Mutations in a minibinder against a SnoaL-like protein

The target was a SnoaL-like domain-containing protein from Phanerochaete sordida, possibly represented here by a single domain. All structures and binding outcomes below came from computer prediction, and none was measured in the laboratory.

Target sequence: MSTEPVFLTLANWAELRLQSVFTARDQEAFDNAFDALVAPHAVITVNGTKTSRAEYKTLLRSEEQNESSGDVAFKGTVEVVKNGKALVPTGDVGVFFEATIRYQLALWSNIVTASMNLVVENVDGEPEFDSRKATKINQVFTYLQSNIQ

Starting binder, 73 residues: SLPTLDELFDIAYDTAKERLKTEEDPNQRRILKRLIKAAKGGEPSTAVLQIMLSLFRQAGNTKAAEGVARILQ

Folding the sequences together gives this model.
């Protein structure tokens, strides 16, 4: 347990943003988390196929399912910071994680095992100190459906 | 021995202004200018304190960095 906060590190930023996406309890929280993570013009590849931002958003949370919550476990994170003197660092992040999505009224879940490479940049027009968003995403993942019971 | 929050804001103000003299990256300049304004107003948000922590560490002010880190705990 560290006594020093590292919320601004590139690796921690990526993990926090992904955690917000996968633990969102409703569509509004998910929309906000997705917009905080993924830049408007992000270039996205999923399992070798170029994927639009809208398609990627639906992939991460199906609107046809009931509202759900999930968990995420980060298995490893690496970062390559572009400018070591930046107060809010940008650059490349590699993240390996496992996510479990539970449907509130069902006895089953989806388990996602994923490797994700992010290019993180400052996006113009953001009013906050931290204007970072992913402008490129290359994700490889698998889905497994399992019963929680 | 550790600086008070008000002292930390004063140090942040001075440190950010000094860094602005040589900072050429437009986004970093924007962050520094916003930090200067926040430090002058004395509003201790988590975002402000995190930026102060990064600034103090990069400036080598370990005492100020420790002070901010403890407040963030």

The site on the target comprised three loop segments, P5 to L8, G84 to V88 and E126 to S131, together with N122 on a strand. It offered hydrophobic side chains, including L8, L87 and F129, beside backbone groups available for hydrogen bonding. The four-helix binder faced it mainly with helices 2 and 3. Each step mutated the working design, meaning the best binder up to that point, and was compared with it.

Step 1. In the Q28E, R57Q variant, the binder's predicted hold on the target was about unchanged. Like the glutamine before it, binder E28 lay against target A86 and hydrogen-bonded to the backbone of target L87, whose side chain it now also met. Binder Q57 gave up the arginine's salt bridge to target E4, suggesting that this charge pair was dispensable. The starting binder remained the working design.

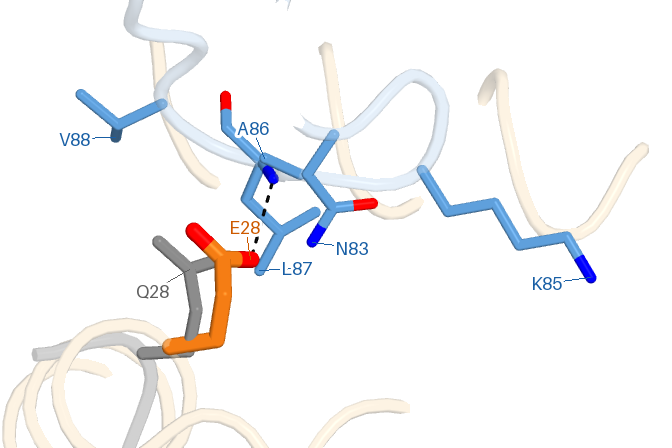
Q28E beside target K85, A86, L87 and V88, with the old side chain in gray, the new one in orange and target residues in blue. Here and below, any dashes link polar atoms that lie close in one sampled model; only those that persist from model to model count as bonds in the text.

Step 2. The complex bearing R34S, V48R and L55Q was predicted to be far looser, and the model could not place the binder reliably. Binder R34 and V48 had both rested against target F129, and binder L55 against target L87. Shortening the first and making the others polar probably deprived these hydrophobic residues of cover. The mutations were discarded.

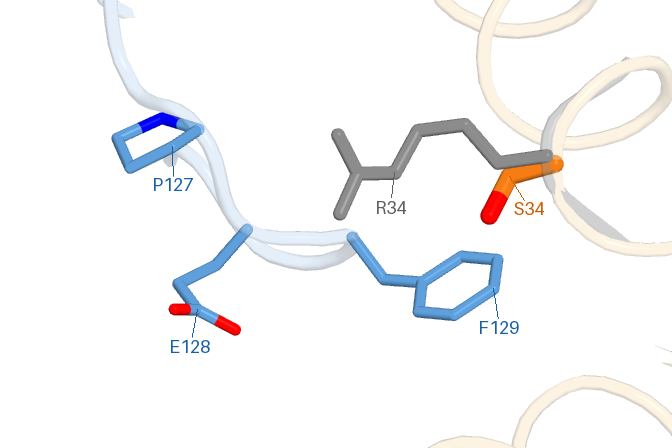
R34S, overlaid on the earlier pose, near target P127, E128 and F129.

Step 3. R19L, Q50F and R57Y together hurt predicted binding and were not kept. Binder R19 had touched target L87 and hydrogen-bonded to the backbone of target K85, a bond that a leucine side chain cannot make, and L19 lost both contacts. Binder F50 met target P5 and V6 instead of L8, while Y57 found no lasting partner. Since step 1 tolerated losing the salt bridge, positions 19 and 50 were the likelier causes.

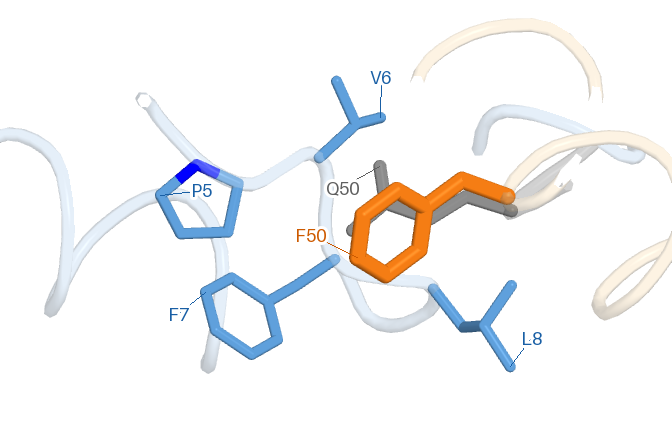
Q50F beside target P5, V6, F7 and L8.

Step 4. N27Y with L55W seemed to diminish modelled affinity greatly, leaving no dependable binding arrangement. Binder N27 had hydrogen-bonded to target N122, and binder L55 had adjoined target L87. Either large aromatic replacement may have crowded the interface, and neither was retained.

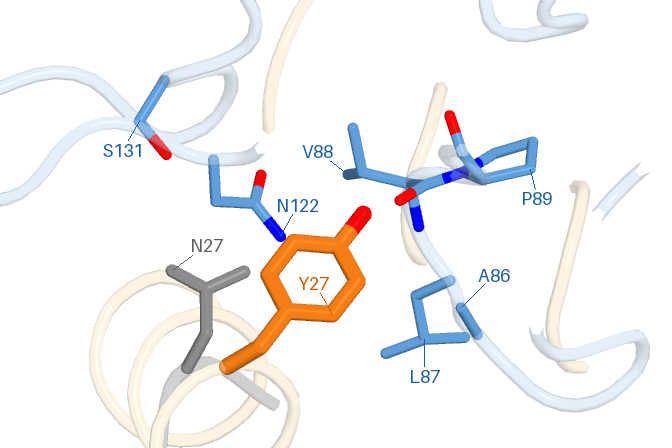
N27Y, superimposed on the earlier pose, near target L87, V88, N122 and S131.

Step 5. The G42R, Q58V variant, modelled with the target, was seemingly a much stronger binder. Binder position 42, in a loop, had no persistent target contact before or after. Binder V58 lost the glutamine's hydrogen bonds to the backbone of target K85 and A86 but stayed against K85. A compact nonpolar group may have suited the lysine's hydrocarbon stem, although the contacts did not clearly explain the gain or assign it to either mutation. This variant became the working design.

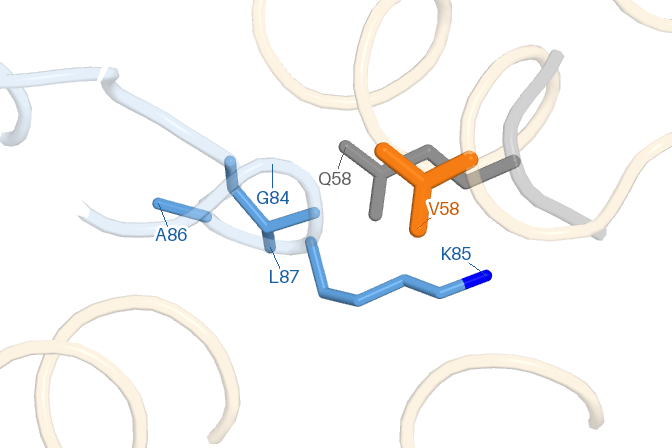
Q58V beside target G84, K85, A86 and L87.

Step 6. I31N, R34G and V48I were predicted to leave the binder less able to bind. Binder I31 had spanned target L87, V88 and F129, whereas the polar N31 reached only F129. Binder R34, which in the working design formed a salt bridge with target E128 and leaned on F129, became a glycine that only grazed the ring. Binder I48 kept its F129 contact. Reduced hydrophobic cover and glycine's poor helix propensity were plausible causes, and the variant was dropped.

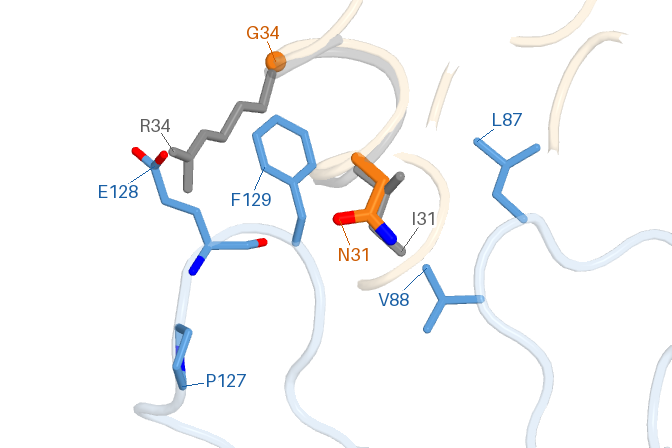
I31N and R34G near target L87, V88, E128 and F129.

Step 7. In the L32V, L55K variant, the computed hold on the target was far weaker, and the binder's position was uncertain. Both binder leucines had bordered target L87. Valine shortened one and lysine put a charge at the other, either of which could have spoiled that nonpolar contact. The working design kept both leucines.

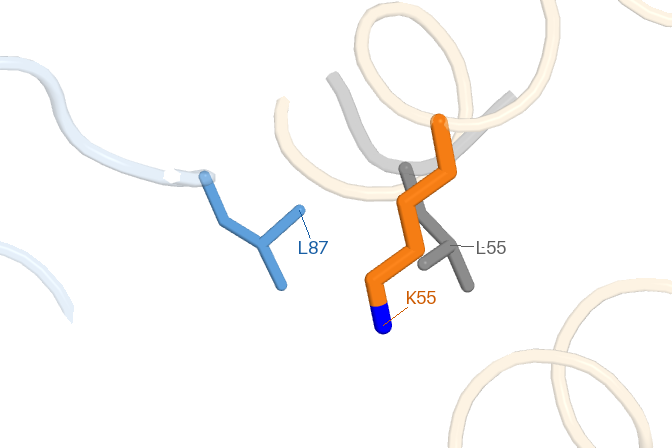
L55K, placed on the earlier pose, next to target L87.

Step 8. With R30I, R34Q and I51L, the modelled complex was likely much looser. Binder I30 lost the arginine's hydrogen bond to the backbone of target E128, and binder Q34 lost the salt bridge to that residue while still touching target F129. Binder L51 kept F129 but no longer reached target L8. The unmutated binder I31 also came away from target L87 and F129, suggesting a wider loosening of helix 2. The set was rejected.

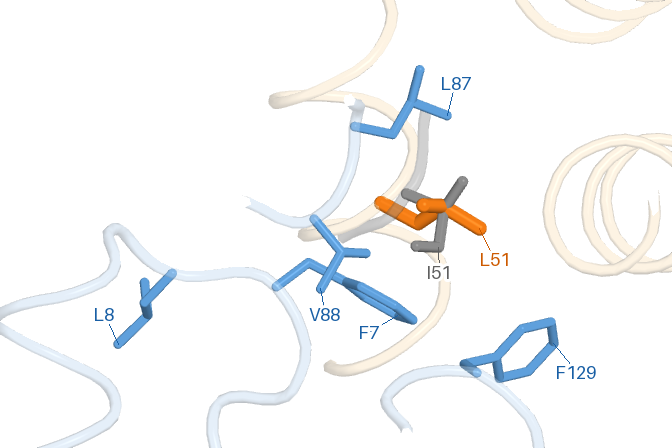
I51L among target L8, L87, V88 and F129.

Step 9. R30N and L53F made no clear difference to predicted binding and were not adopted. Binder N30 lost the hydrogen bond to the backbone of target E128, but binder R34 gained one there, perhaps compensating. Binder F53 touched only target F7, where the leucine had touched both V6 and F7. The bond from position 30 therefore appeared replaceable.

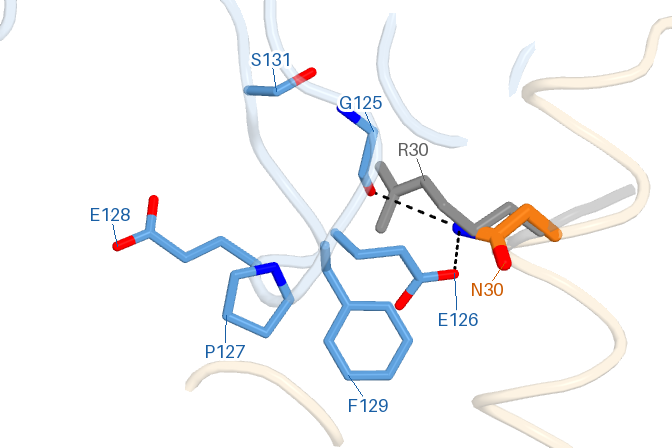
R30N near target E126, P127, E128 and F129.

Step 10. R34P with S54P appeared to lower predicted affinity. Binder P34 still met target F129 but could not pair with target E128. Binder P54 touched target L8 and L87 but lacked the serine's hydrogen bond to the L87 backbone. Proline also tends to disturb helices, which may have added to the cost, and the working design stood.

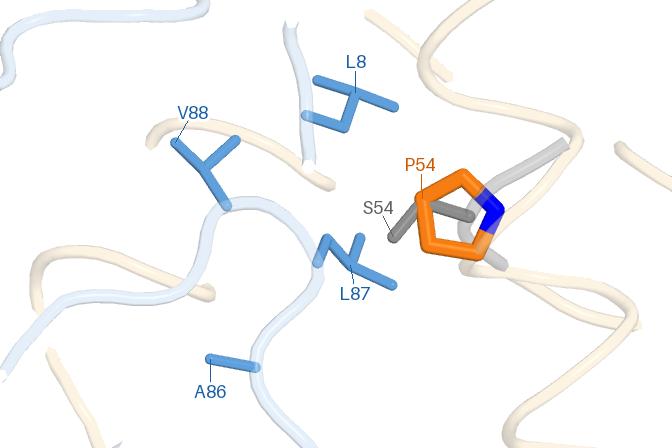
S54P beside target L8, A86, L87 and V88.

Step 11. The I51S, S54M variant was a much weaker binder in the model and was set aside. Binder S51 retained target F129 and lost target L8, placing a small polar group in hydrophobic surroundings. Binder M54 lay against target L87 without bonding to its backbone, and binder R19 slipped away from the same leucine. As in step 10, losing the serine hydroxyl may have contributed.

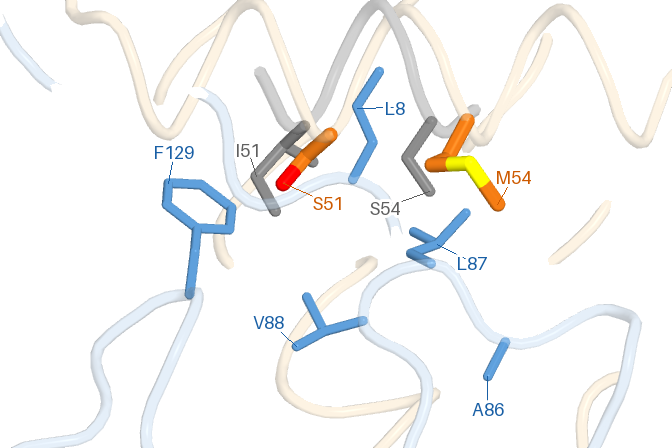
I51S and S54M near target L8, L87, V88 and F129.

Step 12. I51M and L55I were expected to leave the binder less able to hold the target. Binder M51 exchanged target L8 for L87 and V88 while keeping F129, and binder I55 remained against target L87. Elsewhere, binder R30 gained a hydrogen bond to the backbone of target E126, and binder Q50 lost target L8. The new contacts brought no net benefit, possibly because the altered shapes fitted less well. Neither mutation was carried forward.

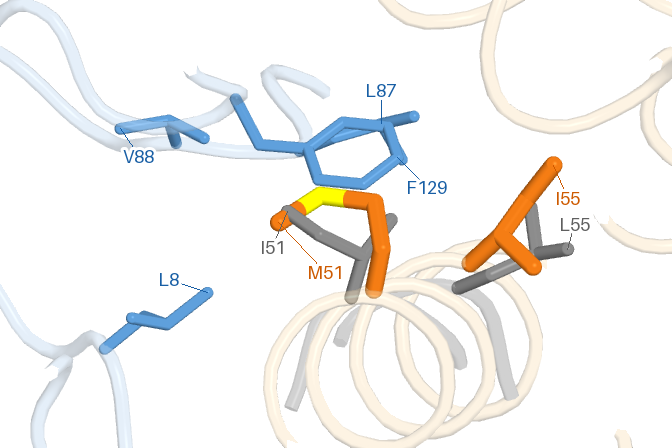
I51M and L55I among target L8, L87, V88 and F129.

Step 13. In the I51V, A69M, I71Q variant, the predicted hold on the target was stronger. Binder V51 kept target F129 and lost target L8, so losing L8 was unlikely by itself to explain the earlier results at this position. Binder M69 reached from helix 4 to target F7, which the alanine had not, and its flexible nonpolar chain plausibly suited the ring. Binder position 71 stayed off the interface. The three effects were not separated, and all three mutations entered the working design.

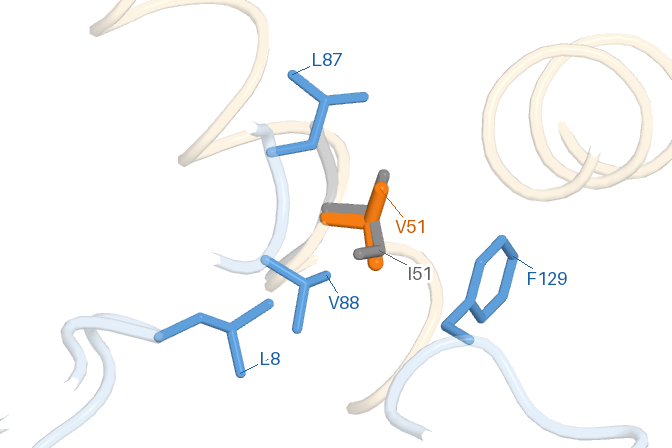
I51V near target L8, L87, V88 and F129.

Step 14. The complex carrying R30Y, R34M and L72S was predicted to be far looser, with no trustworthy placement of the binder. Binder R30 had bonded to the backbone of target E128, binder R34 had flanked target F129, and binder L72 had covered target V6. With both arginines gone, the compensation proposed in step 9 was unavailable, and serine offered valine little nonpolar surface. The variant was discarded.

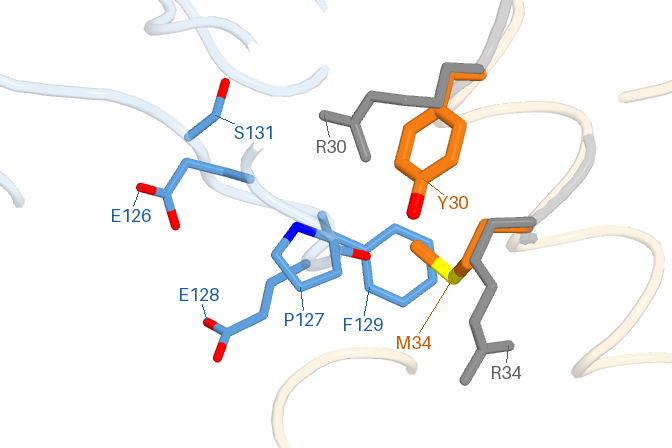
R30Y and R34M, overlaid on the earlier pose, near target E126, P127, E128 and F129.

Step 15. Q50H and L55M hurt predicted binding severely and were not retained. In the working design, binder Q50 had hydrogen-bonded to the backbone of target V6 and touched target L8. Binder H50 contacted V6, F7 and L8 without that bond, while binder L53 lost target V6 and F7, and binder R57 lost F7. The ring may have displaced this target segment. Binder M55 still met target L87, though a poorer fit there could not be excluded.

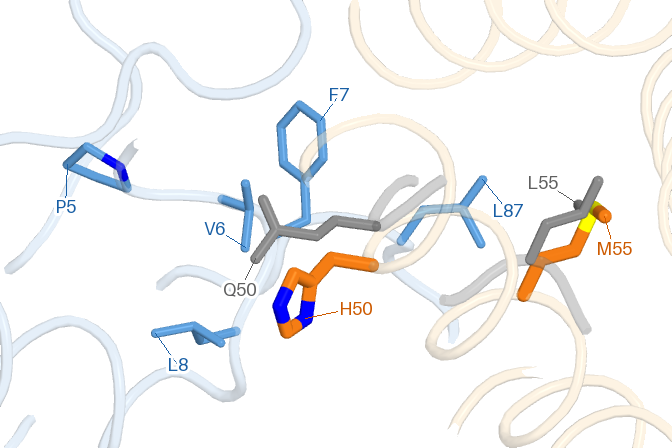
Q50H and L55M with target V6, F7, L8 and L87.

Step 16. R30Y, L53I and V58I seemed to diminish computed affinity sharply. The binder shifted on the target, and the three positions lost their respective contacts with the target's E128 backbone, V6 and F7, and K85. Binder R19 also left target L87, and binder Q50 left target V6 and L8. The movement obscured which mutation was responsible, and none was kept.

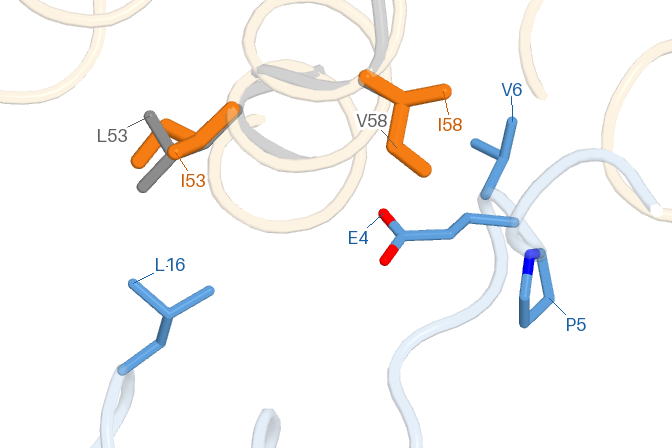
V58I and L53I, with the old binder laid onto the new pose, shown with target E4, P5, V6 and L16.

The best design overall came from step 13 and carried G42R, I51V, Q58V, A69M and I71Q. It was predicted to bind far better than the starting binder, and its interface was modelled with confidence.

Final binder: SLPTLDELFDIAYDTAKERLKTEEDPNQRRILKRLIKAAKGREPSTAVLQVMLSLFRVAGNTKAAEGVMRQLQ

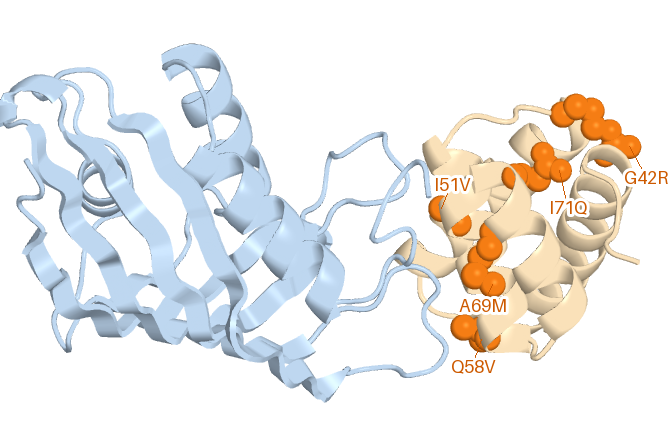
The final complex, with the target in pale blue, the binder in pale orange and side chains that differ from the start as orange spheres.

Because every step combined mutations, the preferences at single positions remained inferences. The predictions favored aliphatic cover for target L87 and F129, supplied by binder I31, L32, V48, V51 and L55. Every variant that replaced L55 fared worse, even with isoleucine or methionine, as did every variant that replaced R34 beside target F129. At binder position 51, valine and isoleucine were the residues found in the better designs. Target V6 and F7 were best served by nonpolar side chains at binder positions 53, 69 and 72, and target K85 by the compact binder V58.

Around these contacts, the predictions favored side chains able to hydrogen-bond to the target's loop backbone: binder R19 to K85, Q28 and S54 to L87, and Q50 to V6. The bond from binder R30 to target E128 seemed replaceable while R34 remained, and the salt bridge to target E4 seemed unnecessary. The predictions disfavored polar or charged residues in the hydrophobic patch, rings at binder position 50, tyrosine at 27 or 30, and proline or glycine in the contacting helices.